# A minibinder against a universal stress protein

Our starting design is a 63-residue minibinder that lays its first strand alongside a strand of its target, a universal stress protein from Streptosporangiales.

Target sequence: MIIAGVDGSRAGLEACAWAAREAVLRGTPLTVMHALPRWCVDTADGRYADVAGWMRRGGLDLLAVAEDRAHRERPGLKVETVLAAGDPRTR

Starting design: VILVFFANGNLMTFSLDERGNVYRARVIRRRRRPPSPRESARSARFARVFLRLVAEFVRRRNQ

A model of the two together, with the target as the first chain:
Amino acid sequence: MIIAGVDGSRAGLEACAWAAREAVLRGTPLTVMHALPRWCVDTADGRYADVAGWMRRGGLDLLAVAEDRAHRERPGLKVETVLAAGDPRTR
Amino acid sequence: VILVFFANGNLMTFSLDERGNVYRARVIRRRRRPPSPRESARSARFARVFLRLVAEFVRRRNQ
């Protein structure tokens, strides 16, 4: 299993493309992962709910772009996307 | 499991075992310019966060 970590940068998309090529060479699916602060993932209501929703939507859009990049590099590759929660205090 | 991402301007790979422990780290592509100390520290923190998340992800999938 190969996991590509992406951060929305062009460099992150290039890492995703490299990972796609490697995944095909190894005969394994690709997982694309993006991390948001935990409050972005866990907040459903309250004062920050709209902001958290925007962050999650942005993360999902980023993962969709990265998945498209991986498929352009290697059509037919099985790609899974994961939006993961990171805790800023554990930085 | 192999984690691939850009950190500190480098394309890097980390190999993890079934428990999520890193047993290999490699630099595939180097940054054109060396990073400042501040950039390097920031990139190291983000890399550590990603490694932790991947280790947790691997452990959960092996339940």

Target residues are always marked as such; all others belong to the binder. Ile2 and Val4 form backbone hydrogen bonds with target Met1, Ile3 and Gly5. On one side of this pairing, Val4, Leu11, Thr13 and Ile28 gather around Trp18 of a target helix. On the other, the binder's helix sets Phe50, Val54 and Phe57 against the target's strands.

Every structure here, like every gain, loss or tie, is a computational estimate rather than a measurement. Each candidate is made from the parent sequence, the best design so far, and compared with it.

## The first strand and its neighbours

Problem: What happens if we swap Leu3 to Trp and Phe6 to Arg, both in the first strand?

Solution: The predicted effect is negative. Leu3 originally touches target Ile3 and Phe6 covers target Ala11 and Ala15, but this candidate cannot be placed reliably. A charge may suit those alanines poorly, or tryptophan may be too bulky. The parent sequence stands.

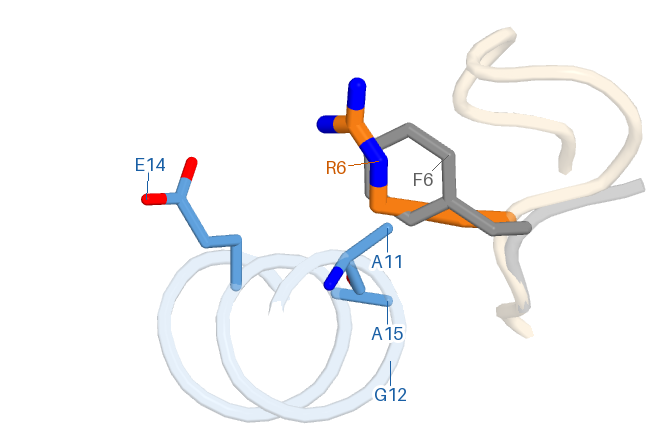
Phe6 to Arg beside target Ala11, Gly12, Glu14 and Ala15, with the old side chain gray, the new one orange and target residues blue. Throughout, dashed lines are the polar contacts of just the one model drawn; some don't hold up in repeat predictions, and the text doesn't count them.

Problem: What about Leu3 to Tyr, with Leu53 to Phe in the helix?

Solution: The modelled interface holds level, and neither swap is kept. Tyr3 forms backbone bonds with target Met1 and Ile3 and meets target Ile2 and Arg26, suggesting a shifted strand. Phe53 adds target Ala35 to leucine's contacts with target Ala85 and Gly86. Packing lost at Val1, Val4 and Phe5 may offset these additions.

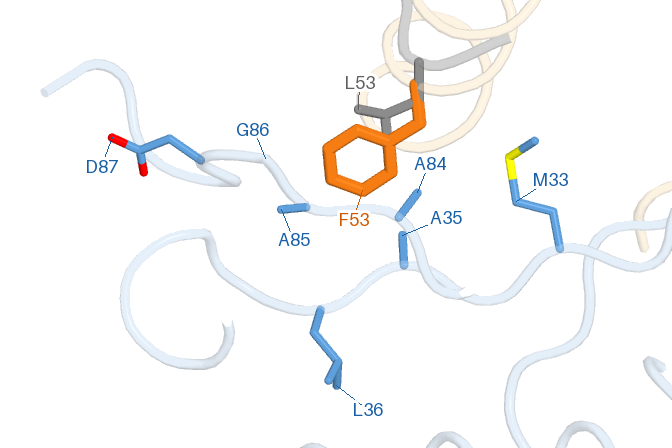
Leu53 to Phe near target Ala35, Ala85 and Gly86.

Problem: How does Ile2 to Phe in the strand fare alongside Phe50 to Leu in the helix?

Solution: The predicted effect is neutral, so the parent sequence stays. Phe2 keeps the backbone bonds and reaches beyond target Arg26 to target Ile2, Trp18 and Glu22. Leu50 retains target Gly5 but gives up target Ala35. The two changes may cancel, or each may matter little.

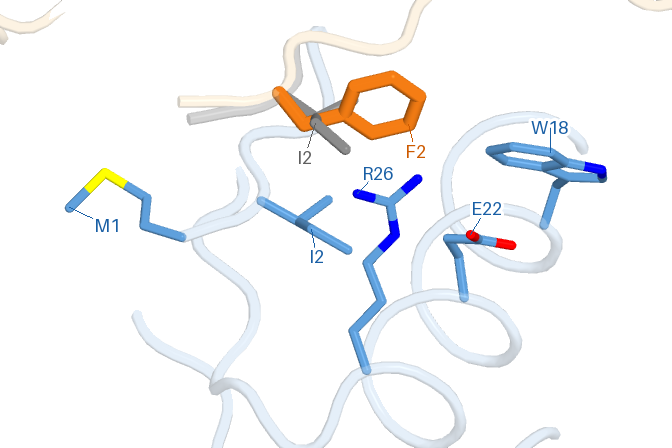
Ile2 to Phe among target Met1, Ile2, Trp18, Glu22 and Arg26.

## Along the helix and the paired strands

Problem: Does reversing a helix charge, Arg45 to Asp, make a difference?

Solution: The modelled interface is essentially unchanged, and the swap is dropped. Neither side chain touches the target consistently, which probably explains the tolerance. Elsewhere, Phe46 gains target Asp7 and Phe57 loses target Thr31.

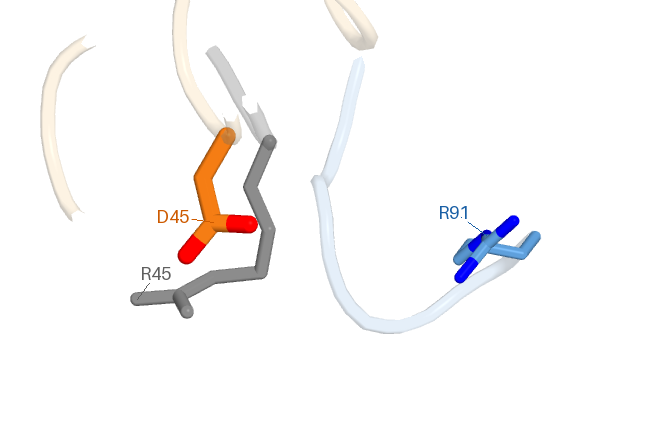
Arg45 to Asp, shown with target Arg91.

Problem: What follows from Val4 to Tyr in the first strand and Phe50 to Met in the helix?

Solution: Together they have a neutral predicted effect and are not carried forward. Tyr4 preserves valine's backbone bonds and its packing against target Trp18 and Ala19, adding target Ile2 and Glu22. Met50 trades target Ala35 for target Met33. Phe46 gains a contact, but Thr13, Val54 and Phe57 each lose one, perhaps balancing the account.

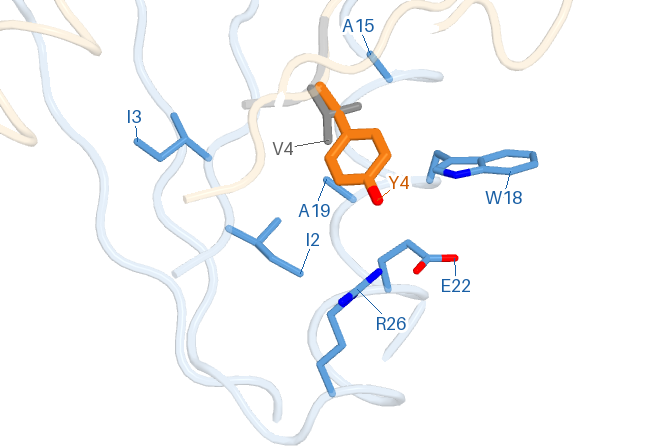
Val4 to Tyr near target Ile2, Trp18, Ala19 and Glu22.

Problem: Where do two helix swaps, Arg52 to Leu and Arg61 to Tyr, leave us?

Solution: The modelled interface neither improves nor deteriorates, so we keep the parent sequence. Position 52 has no stable partner either way. Tyr61 replaces a salt bridge to target Glu80 with packing against target Met1, suggesting that the bridge is dispensable. Phe50 picks up target His34, while Phe57 loses target Thr31, Met33 and Val82.

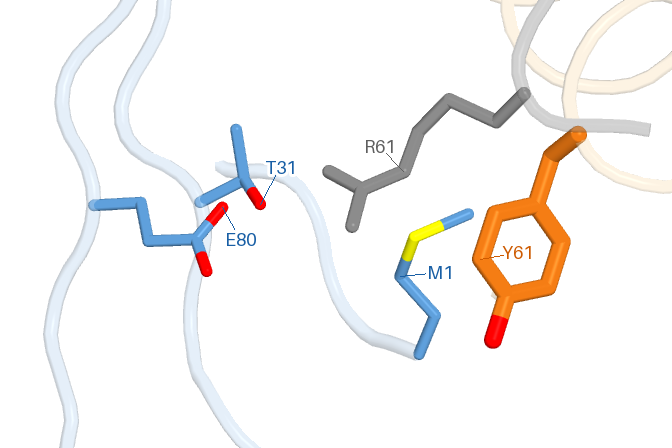
Arg61 to Tyr with target Met1, Thr31 and Glu80.

Problem: What do you expect from Leu3 to Glu in the strand and Phe50 to Ile in the helix?

Solution: The modelled interface deteriorates, and the candidate is set aside. In the parent sequence, Leu3 meets target Ile3 and Phe50 covers target Gly5 and Ala35; afterwards there is no dependable placement to inspect. Putting a carboxylate against a hydrophobic strand could be costly, as could a β-branched residue in the helix.

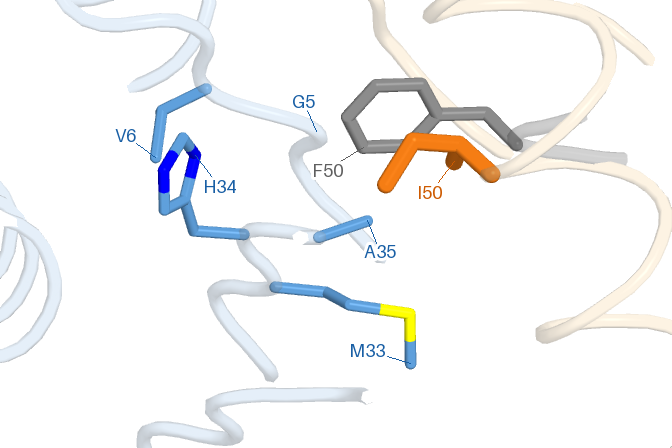
Phe50 to Ile near target Gly5, Met33 and Ala35.

Problem: And if Phe50 to Leu comes with Leu53 to Ala, one helical turn away?

Solution: The predicted effect is positive, and this becomes the parent sequence. Leu50 keeps target Gly5 and releases target Ala35. Where Leu53 rests on target Ala85 and Gly86, Ala53 only grazes the surface, and Val49 now reaches target Gly86. Smaller side chains may let the helix settle more comfortably, though neither swap is tested alone.

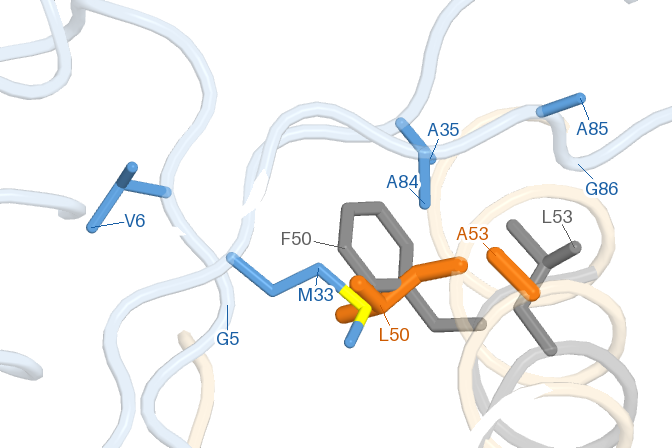
Phe50 to Leu and Leu53 to Ala facing target Gly5, Met33, Ala35, Ala85 and Gly86.

Problem: Staying on the helix, what do Val49 to Arg and Arg52 to Lys do?

Solution: The modelled interface improves, and both swaps carry forward. Val49 touches only target Gly86, whereas Arg49 also extends across target Ala35, Leu36 and Pro37. Lys52 keeps arginine's contact with target Pro88 and adds target Gly86. Neither forms a salt bridge, so the benefit plausibly comes from packing by their long hydrocarbon stems.

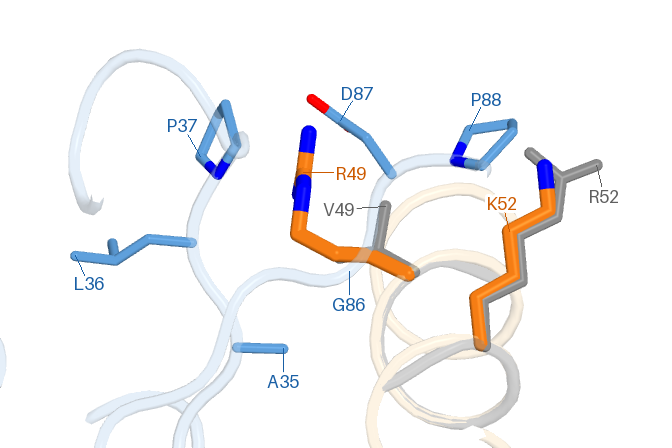
Val49 to Arg and Arg52 to Lys beside target Ala35, Leu36, Pro37, Gly86 and Pro88.

## The loop, the third strand and the helix face

Problem: What is the effect of Pro35 to Leu, in a binder loop?

Solution: The predicted effect is positive, and Leu35 joins the parent sequence. Neither residue has a lasting contact with the target, and Phe57 loses target Thr31. The swap stands alone and earns the credit, but the contacts do not explain why.

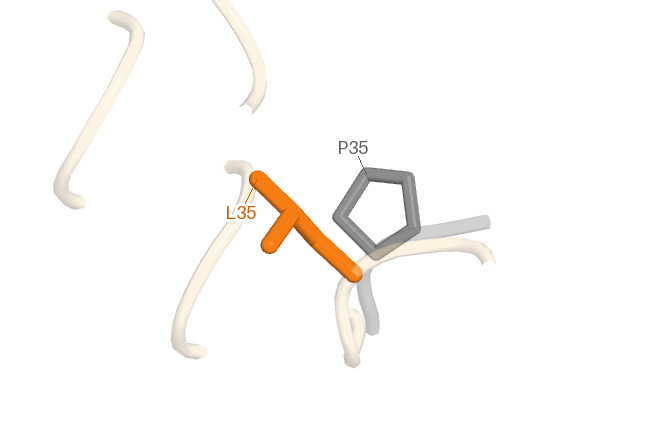
Pro35 to Leu, with no target residue near enough to draw.

Problem: How does the design respond to Ile28 to Val in the third strand, plus Leu50 to Phe?

Solution: Its modelled interface deteriorates, so both are discarded. Val28 still touches target Trp18. Phe50 adds target Ile3 and Ala4 to leucine's partners, target Gly5 and Met33, while Phe46 replaces Phe5 against target Gly5. The ring may crowd the strand pairing, or the shorter valine may cover the tryptophan less well.

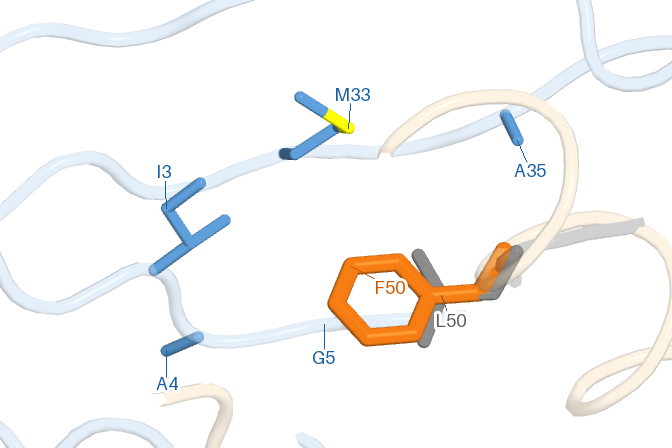
Leu50 to Phe over target Ile3, Ala4, Gly5 and Met33.

Problem: What if Leu50 to Phe is paired with Phe57 to Leu, farther along the helix?

Solution: This pair has a negative predicted effect and is not retained. Phe50 again adds target Ile3 and Ala4. Phe57, however, spans target Met1, Ile3, Met33 and Val82, and Leu57 reaches only target Met33, probably leaving this hydrophobic patch poorly covered.

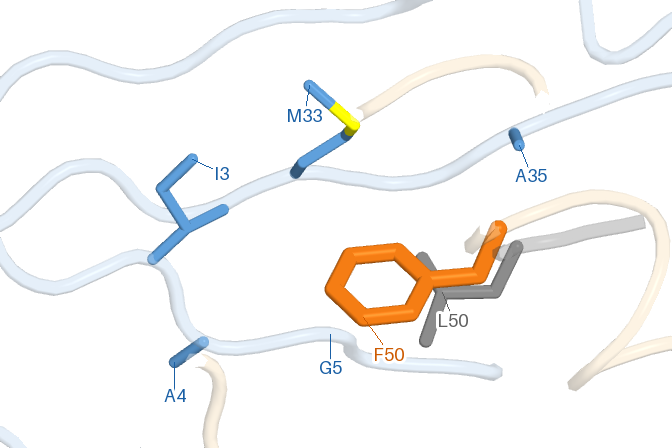
Leu50 to Phe with target Ile3, Ala4, Gly5, Met33 and Ala35.

Problem: What comes of combining Phe57 to Leu with Arg30 to Pro, in a loop?

Solution: The modelled interface deteriorates, leaving the parent sequence in place. Position 30 has no regular target partner before or after, and Leu57 again holds only target Met33. Two setbacks sharing this loss suggest that the aromatic ring matters, although proline could impose its own backbone cost.

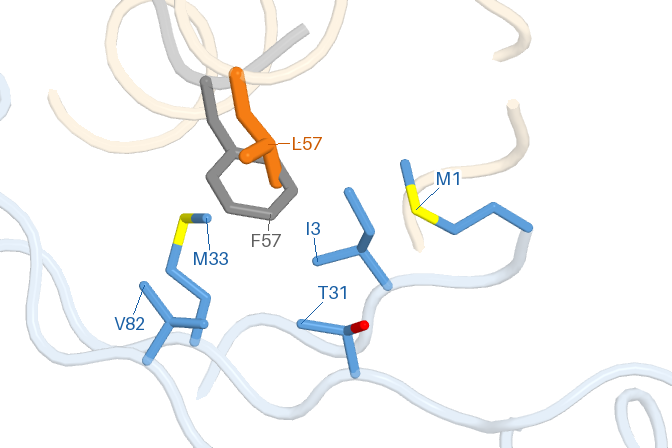
Phe57 to Leu near target Met1, Ile3, Met33 and Val82.

## Strand and helix against the target's sheet

Problem: What about two hydrophobic swaps in the first strand, Val1 to Met and Phe5 to Val?

Solution: The predicted effect is strongly negative, and neither is kept. The new methionine still meets target Met1 and Ile3, and Val5 still meets target Gly5. Ile2 loses target Arg26 while Val4 gains target Ala15. Such modest shifts hardly explain so large a drop, though valine may leave space above glycine that a ring fills.

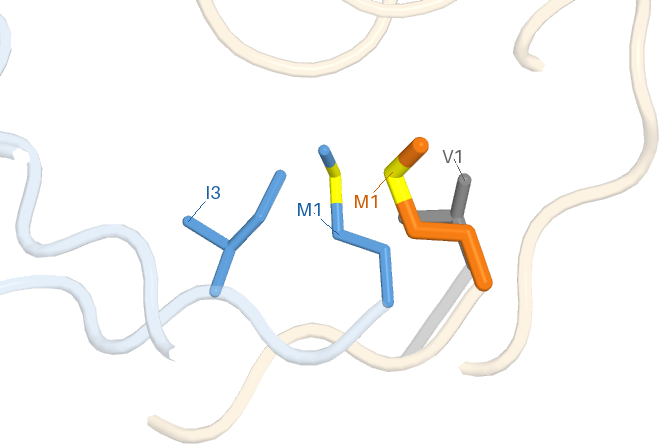
Binder Val1 to Met beside target Met1 and Ile3.

Problem: How do Phe46 to Pro and Ala53 to Val play out in the helix?

Solution: The modelled interface deteriorates sharply, and the parent sequence stays. Pro46 loses phenylalanine's packing against target Val6 and Asp7. Val53 rests on target Ala35, which alanine only brushes, while Arg49 loses target Ala35 and Leu36. Proline, lacking a backbone NH, may distort the helix, and valine may displace Arg49.

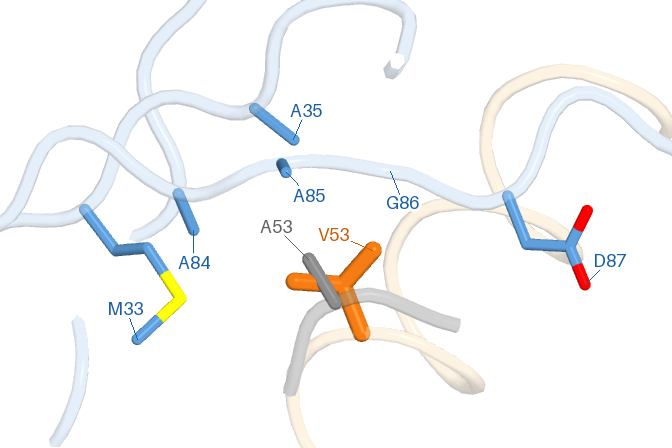
Ala53 to Val near target Met33, Ala35, Ala85 and Gly86.

Problem: What does Val4 to Tyr do on its own in the current parent sequence?

Solution: The predicted effect is negative, so valine remains. Tyr4 again keeps valine's contacts and adds target Ile2 and Glu22, and Phe57 regains target Thr31. But Ile2 loses target Arg26, Phe6 loses target Ala15 and Thr13 loses target Trp18. The ring seems to gain its contacts at its neighbours' expense, a cost that Met50 or the different background may mask in the earlier, neutral candidate.

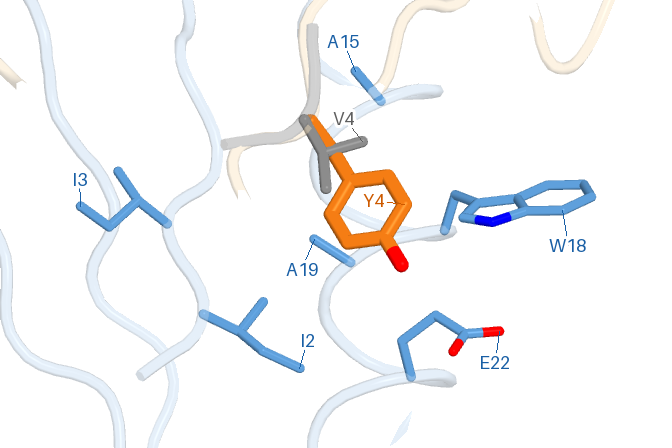
Val4 to Tyr among target Ile2, Ala15, Trp18, Ala19 and Glu22.

## The whole interface

The best design carries Pro35 to Leu, Val49 to Arg, Phe50 to Leu, Arg52 to Lys and Leu53 to Ala. Its interface is confidently modelled, and the predicted effect relative to the start is strongly positive.

Final design: VILVFFANGNLMTFSLDERGNVYRARVIRRRRRPLSPRESARSARFARRLLKAVAEFVRRRNQ

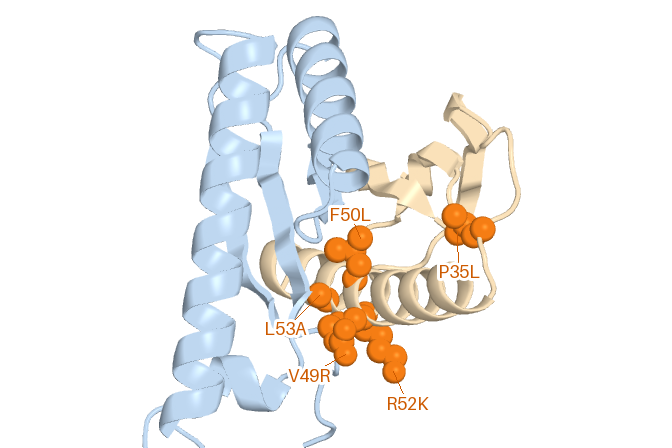
The final complex, with the target pale blue, the binder pale orange and side chains that differ from the start as orange spheres.

So what does this target want? The predictions favor a hydrophobic first strand, paired through the backbone of positions 2 and 4, with Val1, Leu3, Phe5 and Phe6 retained. A compact Val4 shares target Trp18 with Leu11, Thr13 and Ile28.

On the helix, they favor aromatic rings at 46 and 57, moderate Leu50 together with small Ala53, and long side chains at 49 and 52 reaching toward target Pro37 and Pro88. Glu56, never swapped, forms a salt bridge with target Arg38 in the final model. Away from the interface, leucine is preferred to proline at 35.

The predictions argue against tyrosine at 4 in this design. With less certainty, because the swaps come in pairs, they also discourage charges at 3 and 6, smaller residues at 5 and 57, renewed bulk at 50 and 53, and proline within the helix.